The target is a PRC-barrel domain-containing protein from Haladaptatus.

Target sequence: MATTDNGSAITTAMATTQITDDDEGKKVVDQTGDEVGIVEEVRHGTAHINPSPGITDKVKSKLGWGDTGEDTYPLQEEMVDSITDDEVRLSQ

Starting antibody Fv, numbered sequentially along each chain: VH: EVQLLESGGGLVQPGGSLRLSCAASGFDVSRRNMGWVRQAPGKGLEWVSSIEKRSGETYYADSVKGRFTISRDNSKNTLYLQMNSLRAEDTAVYYCAKGRKFYPSLPFSYWGQGTLVTVSS VL: DIQMTQSPSSLSASVGDRVTITCRASQYIGDSLNWYQQKPGKAPKLLIYSEEYLYSGVPSRFSGSGSGTDFTLTISSLQPEDFATYYCQQTKNYPYTFGQGTKVEIK

In silico complex, binder last:
């Protein structure tokens, strides 16, 4: 939800939820607060998530982290609900 | 490509001084937690010092406090370790290491090849 | 200071063996525990960070587990390139102390 800066603080706040390389190492949690991974690296504004070894295949598939055999998976911007000092919180 | 290249090691007498350099490429040293880890011949790893990206705050092992100073020069993308009042027990290979940008739980994801410091009369 | 104690100090194993190395912290460190591999004459390499997370490019035969003060590195099927010395490190509090190392040798 990116709009013009005339849209006020609401638009700016949503635009500033973009993950940056300052967020590397933050835990990634789902909407209930359960840990699903960790931000291993941020490249070109895209976070690459190392999934928790403890999450189920169902959860990995739901997040799109399933079937490629990759070590990490890119996090789609629309999946991010908020970024705190300690965590990246997902919208689902 | 992340690379770390240490230099400045060598033979020095007890009580002497030496400055180690760690030239970094592929990332900005000012945007990462950085550290020095040493390894005496035939021994294990010992953390020596870190500098935090956010605060620039510096931390030292008790064995080196007051004698060693970690610093960085952002214009040269280089980390330094100034070592004063050197002792025989400071003899080691010194590794420069890159940590995470924010989180300290993973301080050293990349390491240089090390530079040898020998302190003997 | 938080002391890190590894066990064993050394072990001999054959290719294909399951190898387990333990690391104990003198106080609670949560999940702030990393594992490194070092081969002779080389710099250490990161294997596991934040207790259980396998660093990119590290083979899946390596795994980390544990809780609070007691941690384990497991190699499920030892390969020739895995003969090395392994170190744990806590990063909960400064100074970021290492274990004394565990040397894994060819039987």

All structures and outcomes were computed by a predictive model rather than measured.

The first trial combined heavy-chain Arg31→Lys in CDR-H1 with light-chain Glu52→Ile in CDR-L2. Arg31 had formed a salt bridge with target Asp21. Glu52 had hydrogen-bonded to target Ser52 and rested on Pro53, close to the target's Glu35. The mutant looked like an improvement in predicted binding and became the working design. Lys31 made no lasting contact, while Ile52 kept the contact with Pro53. Removing a negative charge beside Glu35 plausibly outweighed the lost bonds, though neither change was tested alone.

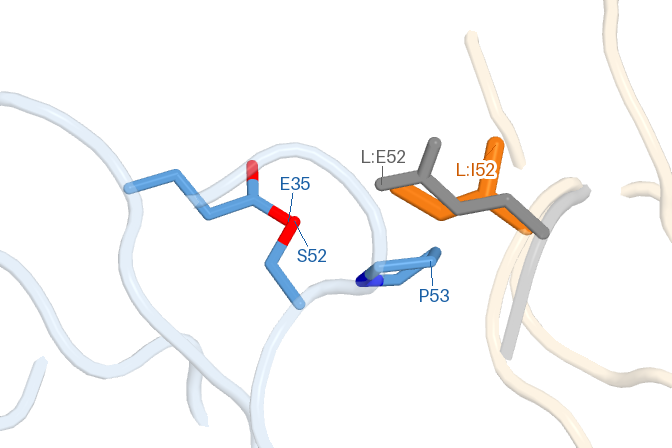
Light-chain Glu52→Ile beside target Glu35, Ser52 and Pro53, with the old side chain gray, the new one orange and target residues blue. These views use one predicted model apiece and draw its polar contacts as dashes; only those that persist from model to model count as bonds in the text.

The second trial made heavy-chain Leu106→Ile in CDR-H3 and light-chain Tyr49→Ile in the framework. Leu106 had lain against target Gly25, while Tyr49 had contacted target Ile38 and Glu40 and hydrogen-bonded to Glu40 and Asn50. With these changes, predicted affinity fell sharply, and the pair was dropped. The model could not place the antibody reliably. Isoleucine lacks tyrosine's reach and hydroxyl, a likely cost, but the heavy-chain change may also have mattered.

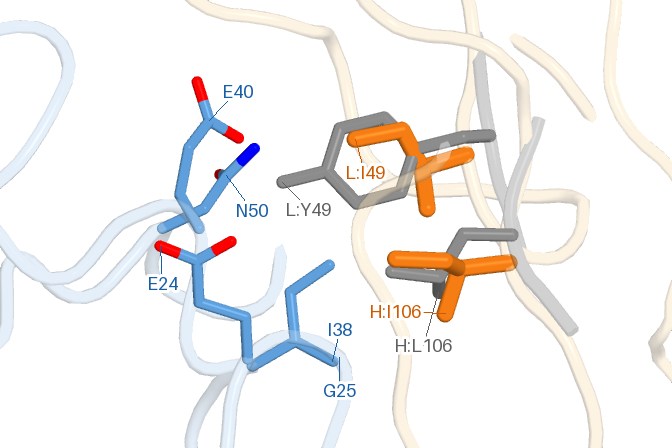
Light-chain Tyr49→Ile and heavy-chain Leu106→Ile with target Glu24, Gly25, Ile38, Glu40 and Asn50.

The third trial introduced light-chain Leu54→Arg and Tyr55→Arg in CDR-L2. Leu54's backbone had hydrogen-bonded to target Asn50, and Tyr55 had leaned on target Glu40. The prediction was essentially no change in binding, so the working design stood. Arg54 kept the backbone bond, which needs no particular side chain, and Arg55 only grazed Glu40 and Asn50. Neither new charge found a salt bridge.

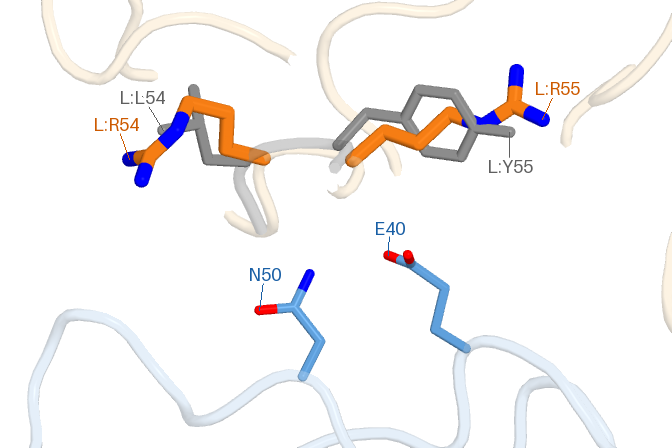
Light-chain Leu54→Arg and Tyr55→Arg near target Glu40 and Asn50.

The fourth trial joined heavy-chain Arg100→Leu and Pro107→Phe in CDR-H3 with light-chain Glu51→Ala and Leu54→Arg in CDR-L2. Arg100 had lain against target Glu40 and hydrogen-bonded to its backbone, Leu54 had its backbone bond to target Asn50, and the other two had no steady contacts. These changes boosted predicted affinity, and all four entered the working design. Leu100 settled against target Glu24, and Arg54 added a salt bridge to target Asp71. Phe107 and Ala51 made no steady contacts. The new bridge and one fewer acid facing an acidic target may have helped, but the credit could not be divided.

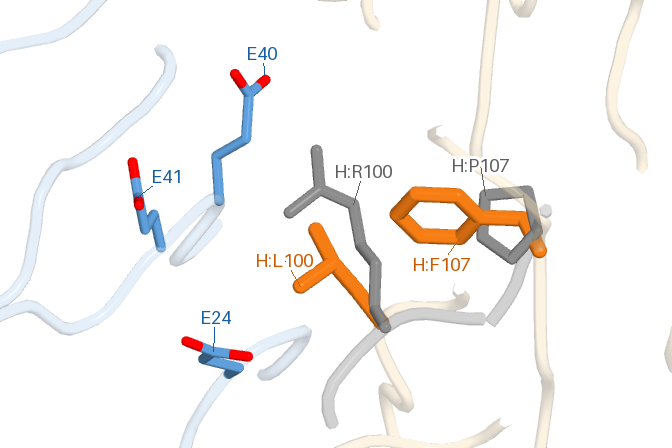
Heavy-chain Arg100→Leu and Pro107→Phe with target Glu24, Glu40 and Glu41.

The fifth trial paired heavy-chain Arg32→Lys in CDR-H1 with light-chain Ser50→Ala in CDR-L2. Arg32 had bridged target Asp21 and Glu24, and Ser50 had only brushed target Lys27 and Ile38. The pair probably made no real difference to modelled binding and was not kept. Lys32 held Glu24 alone, and Ala50 skimmed Ile38, suggesting that the bridge to Asp21 was dispensable.

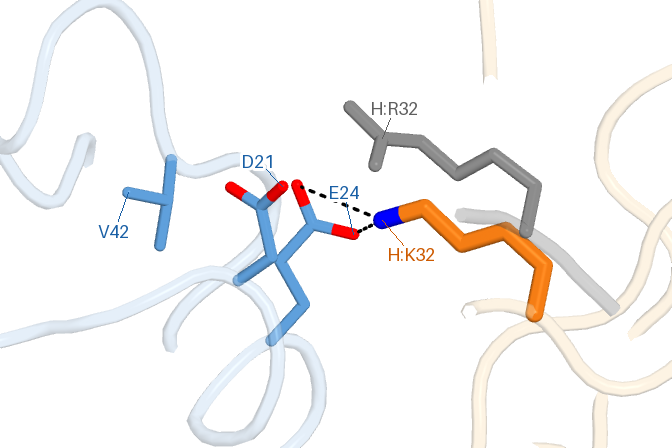
Heavy-chain Arg32→Lys near target Asp21, Glu24 and Val42.

The sixth trial made heavy-chain Arg32→Lys and Phe102→Tyr (CDR-H3), plus light-chain Tyr53→Phe (CDR-L2) and Tyr96→Trp (CDR-L3). Arg32 had its two salt bridges, while Phe102 and Tyr96 had no steady contacts. Tyr53 had hydrogen-bonded to target Glu35 and nestled among target Gly37, Ile38 and Asn50 through Pro53. Predicted association was strongly disfavored relative to the working design, which stood. Phe53 filled the same site without the hydrogen bond, Lys32 held only Glu24, Tyr102 reached target Gly25 and Ile38, and Trp96 found no partner. The missing hydroxyl at light-chain position 53 was one suspect among several.

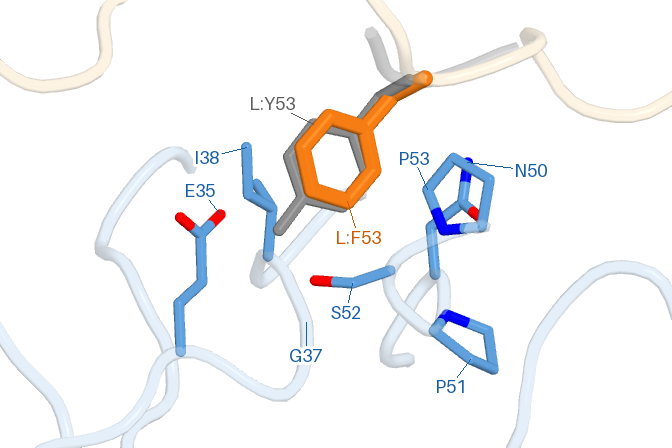
Light-chain Tyr53→Phe among target Glu35, Gly37, Ile38 and Asn50 through Pro53.

The seventh trial tested heavy-chain Leu100→Phe with light-chain Ser56→Val in CDR-L2. Leu100 had touched target Glu24, and Ser56 had hydrogen-bonded to target Glu40 while contacting Asp71. In the model, the mutant looked like a large step backward, and it was discarded. Phe100 still touched Glu24, and heavy-chain Phe102 gained contacts with target Lys26 and Asp85. Val56 sat against Glu40 and Asp71 with no hydroxyl to offer, and a greasy group between two acids may have been costly.

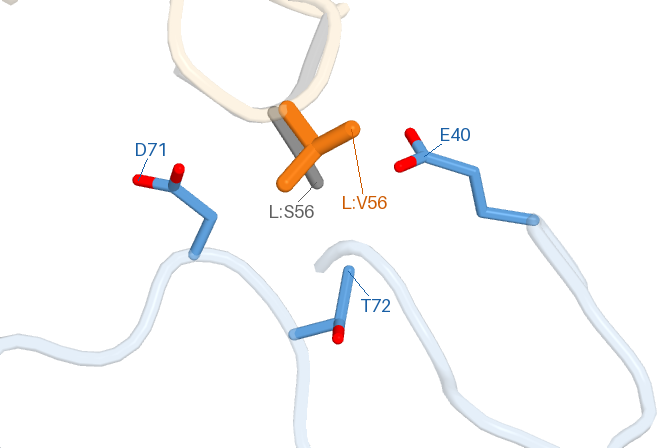
Light-chain Ser56→Val near target Glu40, Asp71 and Thr72.

The eighth trial made light-chain Ile52→Tyr and Tyr53→Leu. Ile52 had rested on target Pro53, and Tyr53 had filled its site beside target Glu35. Here predicted affinity dropped steeply, and neither change was retained. No dependable binding arrangement emerged. Leucine offers neither a flat ring nor a hydroxyl, and the bulkier neighbor may have added to the loss.

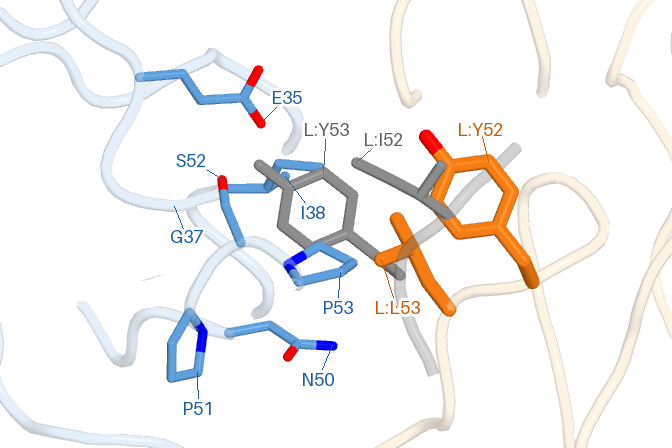
Light-chain Tyr53→Leu and Ile52→Tyr with target Glu35, Gly37, Ile38 and Asn50 through Pro53.

The ninth trial combined light-chain Tyr53→Trp and Tyr55→Arg, replacing the residues that had bonded to target Glu35 and leaned on target Glu40, respectively. The prediction was a worse binder, and it was set aside. Trp53 kept most of the packing but lost the Glu35 bond and the contact with target Asn50, while Arg55 again made only glancing contact. Salt bridges to target Asp21, Lys27 and Asp71 disappeared, although heavy-chain Lys98 gained one to target Glu24. Because Arg55 had been tolerated in the third trial, the larger ring seemed the likelier cause.

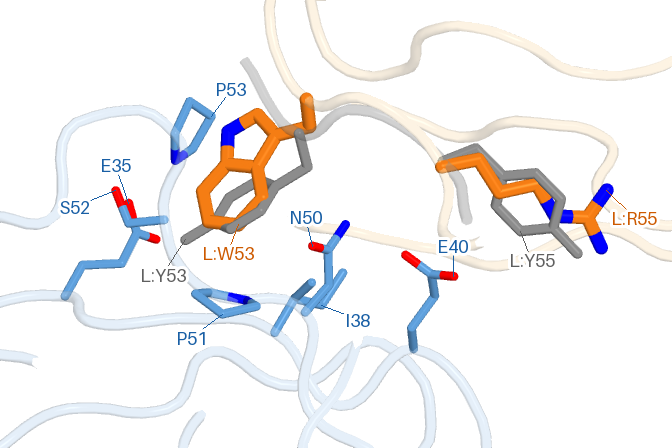
Light-chain Tyr53→Trp and Tyr55→Arg with target Glu35, Ile38, Glu40 and Asn50 through Pro53.

The tenth trial brought heavy-chain Arg32→His together with light-chain Tyr53→Ser, Arg54→Phe and Tyr55→Ala. The two arginines had bridged target Asp21, Glu24 and Asp71, and the tyrosines had covered the Glu35 site and Glu40. These changes severely compromised predicted affinity and were rejected. The antibody's position became uncertain, perhaps because two charges and two rings went at once.

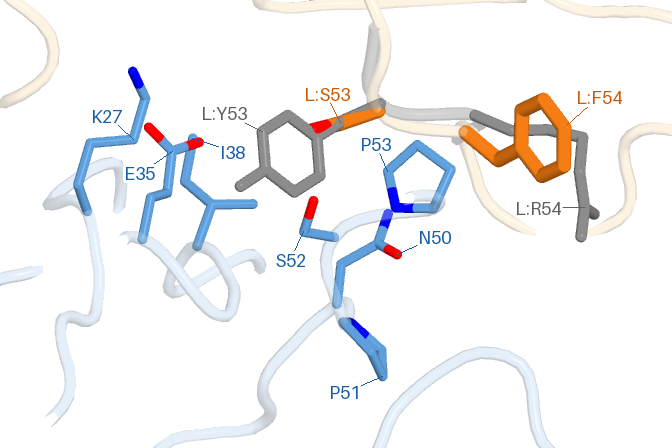
Light-chain Tyr53→Ser and Arg54→Phe, overlaid on the working design's pose, with target Lys27, Glu35, Ile38 and Asn50 through Pro53.

The eleventh trial paired heavy-chain Leu100→Asn with light-chain Tyr49→Met. Leu100 had touched target Glu24, and Tyr49 had contacted target Ile38 and bonded to Glu40 and Asn50. The pair probably impaired binding, according to the model, and was not adopted. Asn100 gained a hydrogen bond to Glu24's backbone. Met49 still reached Glu40 and Asn50 but lost both hydrogen bonds and the Ile38 contact, which likely outweighed that gain.

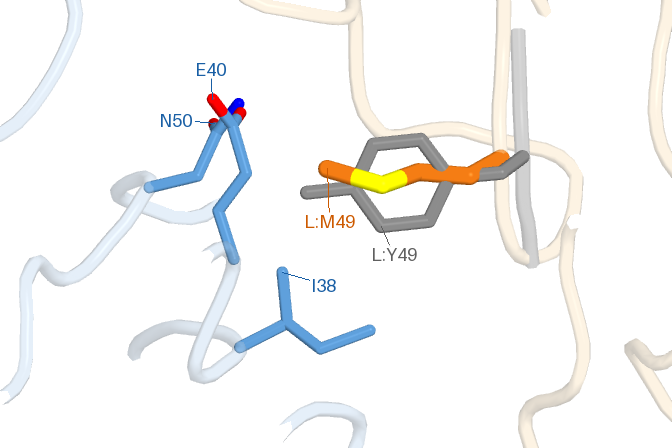
Light-chain Tyr49→Met beside target Ile38, Glu40 and Asn50.

The twelfth trial made heavy-chain Leu100→Arg with light-chain Ile52→Val, Tyr53→Met and Ser56→Asn. In that order, the old residues had touched target Glu24, Pro53, the Glu35 site, and Glu40 with Asp71. For this binder, predicted association was far less favorable than for the working design, which stayed. The model found no trustworthy placement. Losing the Tyr53 ring was a plausible cause, though four changes obscured the answer.

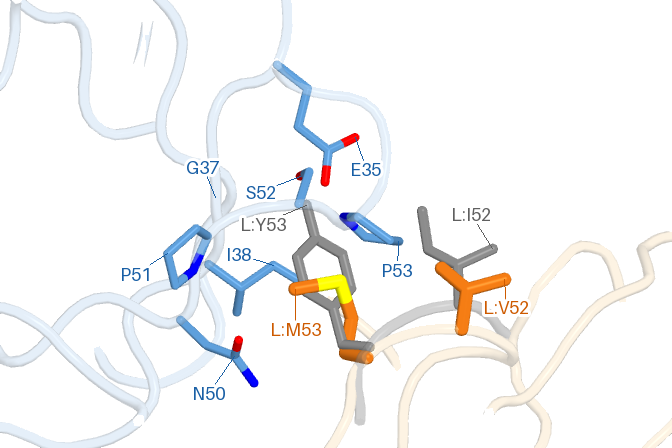
Light-chain Tyr53→Met and Ile52→Val with target Glu35, Gly37, Ile38 and Asn50 through Pro53.

The thirteenth trial combined heavy-chain Phe102→Tyr with light-chain Ile52→Tyr. Phe102 had lacked a steady partner, and Ile52 had rested on target Pro53. The mutant's predicted binding looked like a major setback, and it was abandoned. Tyr52 still touched Pro53, while Tyr102 contacted target Gly25 through Lys27 and Ile38 and hydrogen-bonded to Glu35. Light-chain Asp31 in CDR-L1 lost its salt bridge to Lys27, possibly displaced by Tyr102, but the contacts did not explain so large a loss.

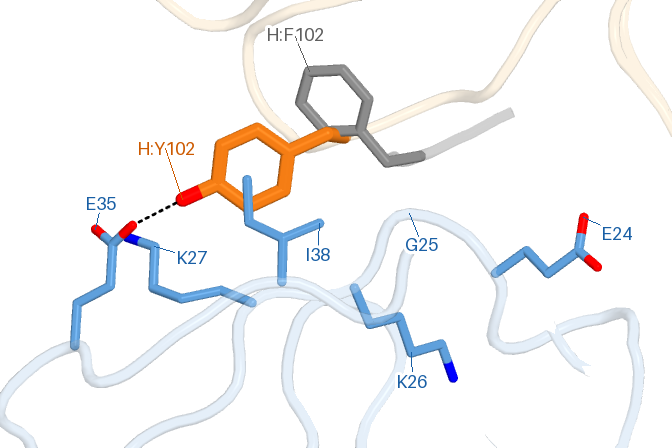
Heavy-chain Phe102→Tyr with target Glu24 through Lys27, Glu35 and Ile38.

The fourteenth trial made heavy-chain Arg32→Val with light-chain Tyr53→Gly, Tyr55→Lys and Ser56→Phe. Arg32 had bridged target Asp21 and Glu24, Tyr53 had filled the Glu35 site, and Tyr55 and Ser56 had both met target Glu40. With these changes, predicted affinity plunged, and none was kept. No reliable complex was modelled. Glycine would leave the tyrosine's site empty, and phenylalanine could not replace serine's hydrogen bond, so several losses probably compounded.

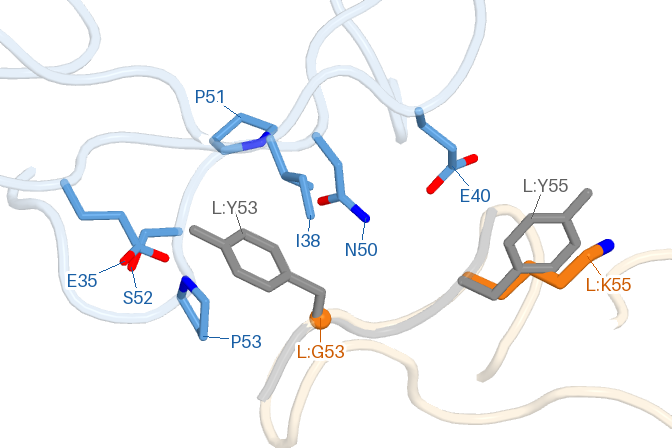
Light-chain Tyr53→Gly and Tyr55→Lys, overlaid on the working design's pose, with target Glu35, Ile38, Glu40 and Asn50 through Pro53.

The fifteenth trial paired heavy-chain Arg32→Lys with light-chain Tyr53→Phe. Arg32 had bridged target Asp21 and Glu24, and Tyr53 had bonded to target Glu35. The prediction was a weaker binder, so the working design remained. Lys32 kept only Glu24, Phe53 lost touch with Glu35 and target Pro51, and light-chain Arg54 lost its bridge to target Asp71. Since Lys32 had been tolerated in the fifth trial, the missing hydroxyl was the likelier cause.

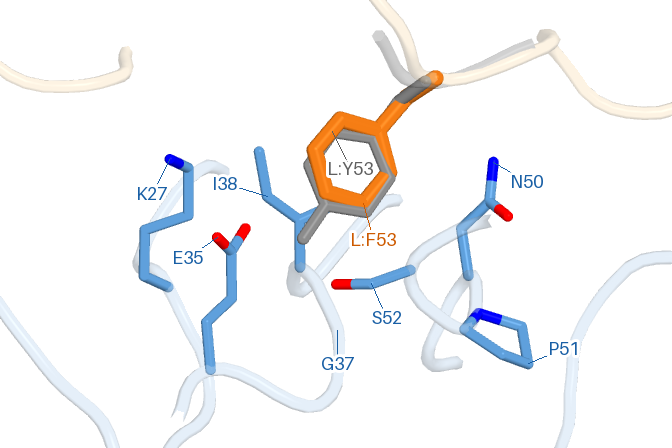
Light-chain Tyr53→Phe with target Lys27, Glu35, Gly37, Ile38 and Asn50 through Ser52.

The best design overall came from the fourth trial. It carried heavy-chain Arg31→Lys, Arg100→Leu and Pro107→Phe with light-chain Glu51→Ala, Glu52→Ile and Leu54→Arg. It was predicted to bind far better than the starting antibody, with a confidently modelled interface.

Final sequence: VH: EVQLLESGGGLVQPGGSLRLSCAASGFDVSKRNMGWVRQAPGKGLEWVSSIEKRSGETYYADSVKGRFTISRDNSKNTLYLQMNSLRAEDTAVYYCAKGLKFYPSLFFSYWGQGTLVTVSS VL: DIQMTQSPSSLSASVGDRVTITCRASQYIGDSLNWYQQKPGKAPKLLIYSAIYRYSGVPSRFSGSGSGTDFTLTISSLQPEDFATYYCQQTKNYPYTFGQGTKVEIK

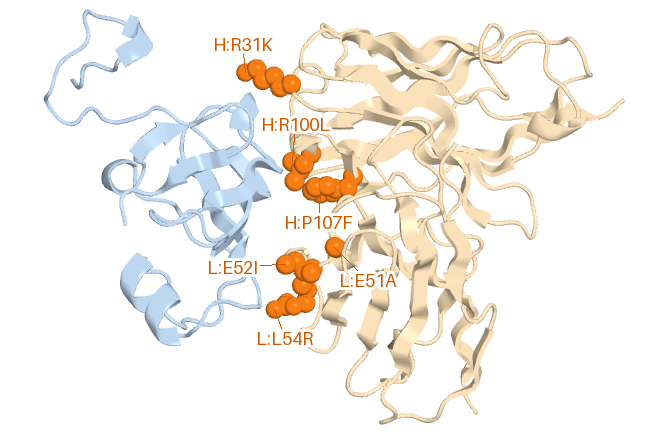
The final complex, with the target pale blue, the antibody pale orange and side chains that differ from the start shown as orange spheres.

The predictions favored an interface carried mainly by light-chain CDR-L2 and its flanking framework. Light-chain position 53 wanted tyrosine, with its ring among target Gly37, Ile38 and Asn50 through Pro53 and its hydroxyl on Glu35. Every variant replacing it fared worse, though always alongside other changes. Light-chain Tyr49 and Ser56 likewise appeared to need their hydroxyls for target Glu40, while light-chain position 55 seemed more forgiving.

Around that core, the predictions favored a moderate hydrophobic residue at light-chain position 52 against target Pro53, and leucine at heavy-chain position 100 against target Glu24. They also favored complementary charges: light-chain Arg54 for target Asp71, light-chain Asp31 for target Lys27, and arginine or lysine at heavy-chain position 32 for target Glu24. They argued against acids at light-chain positions 51 and 52, tyrosine at light-chain 52 or heavy-chain 102, and trading the core's hydrogen bonds for packing alone.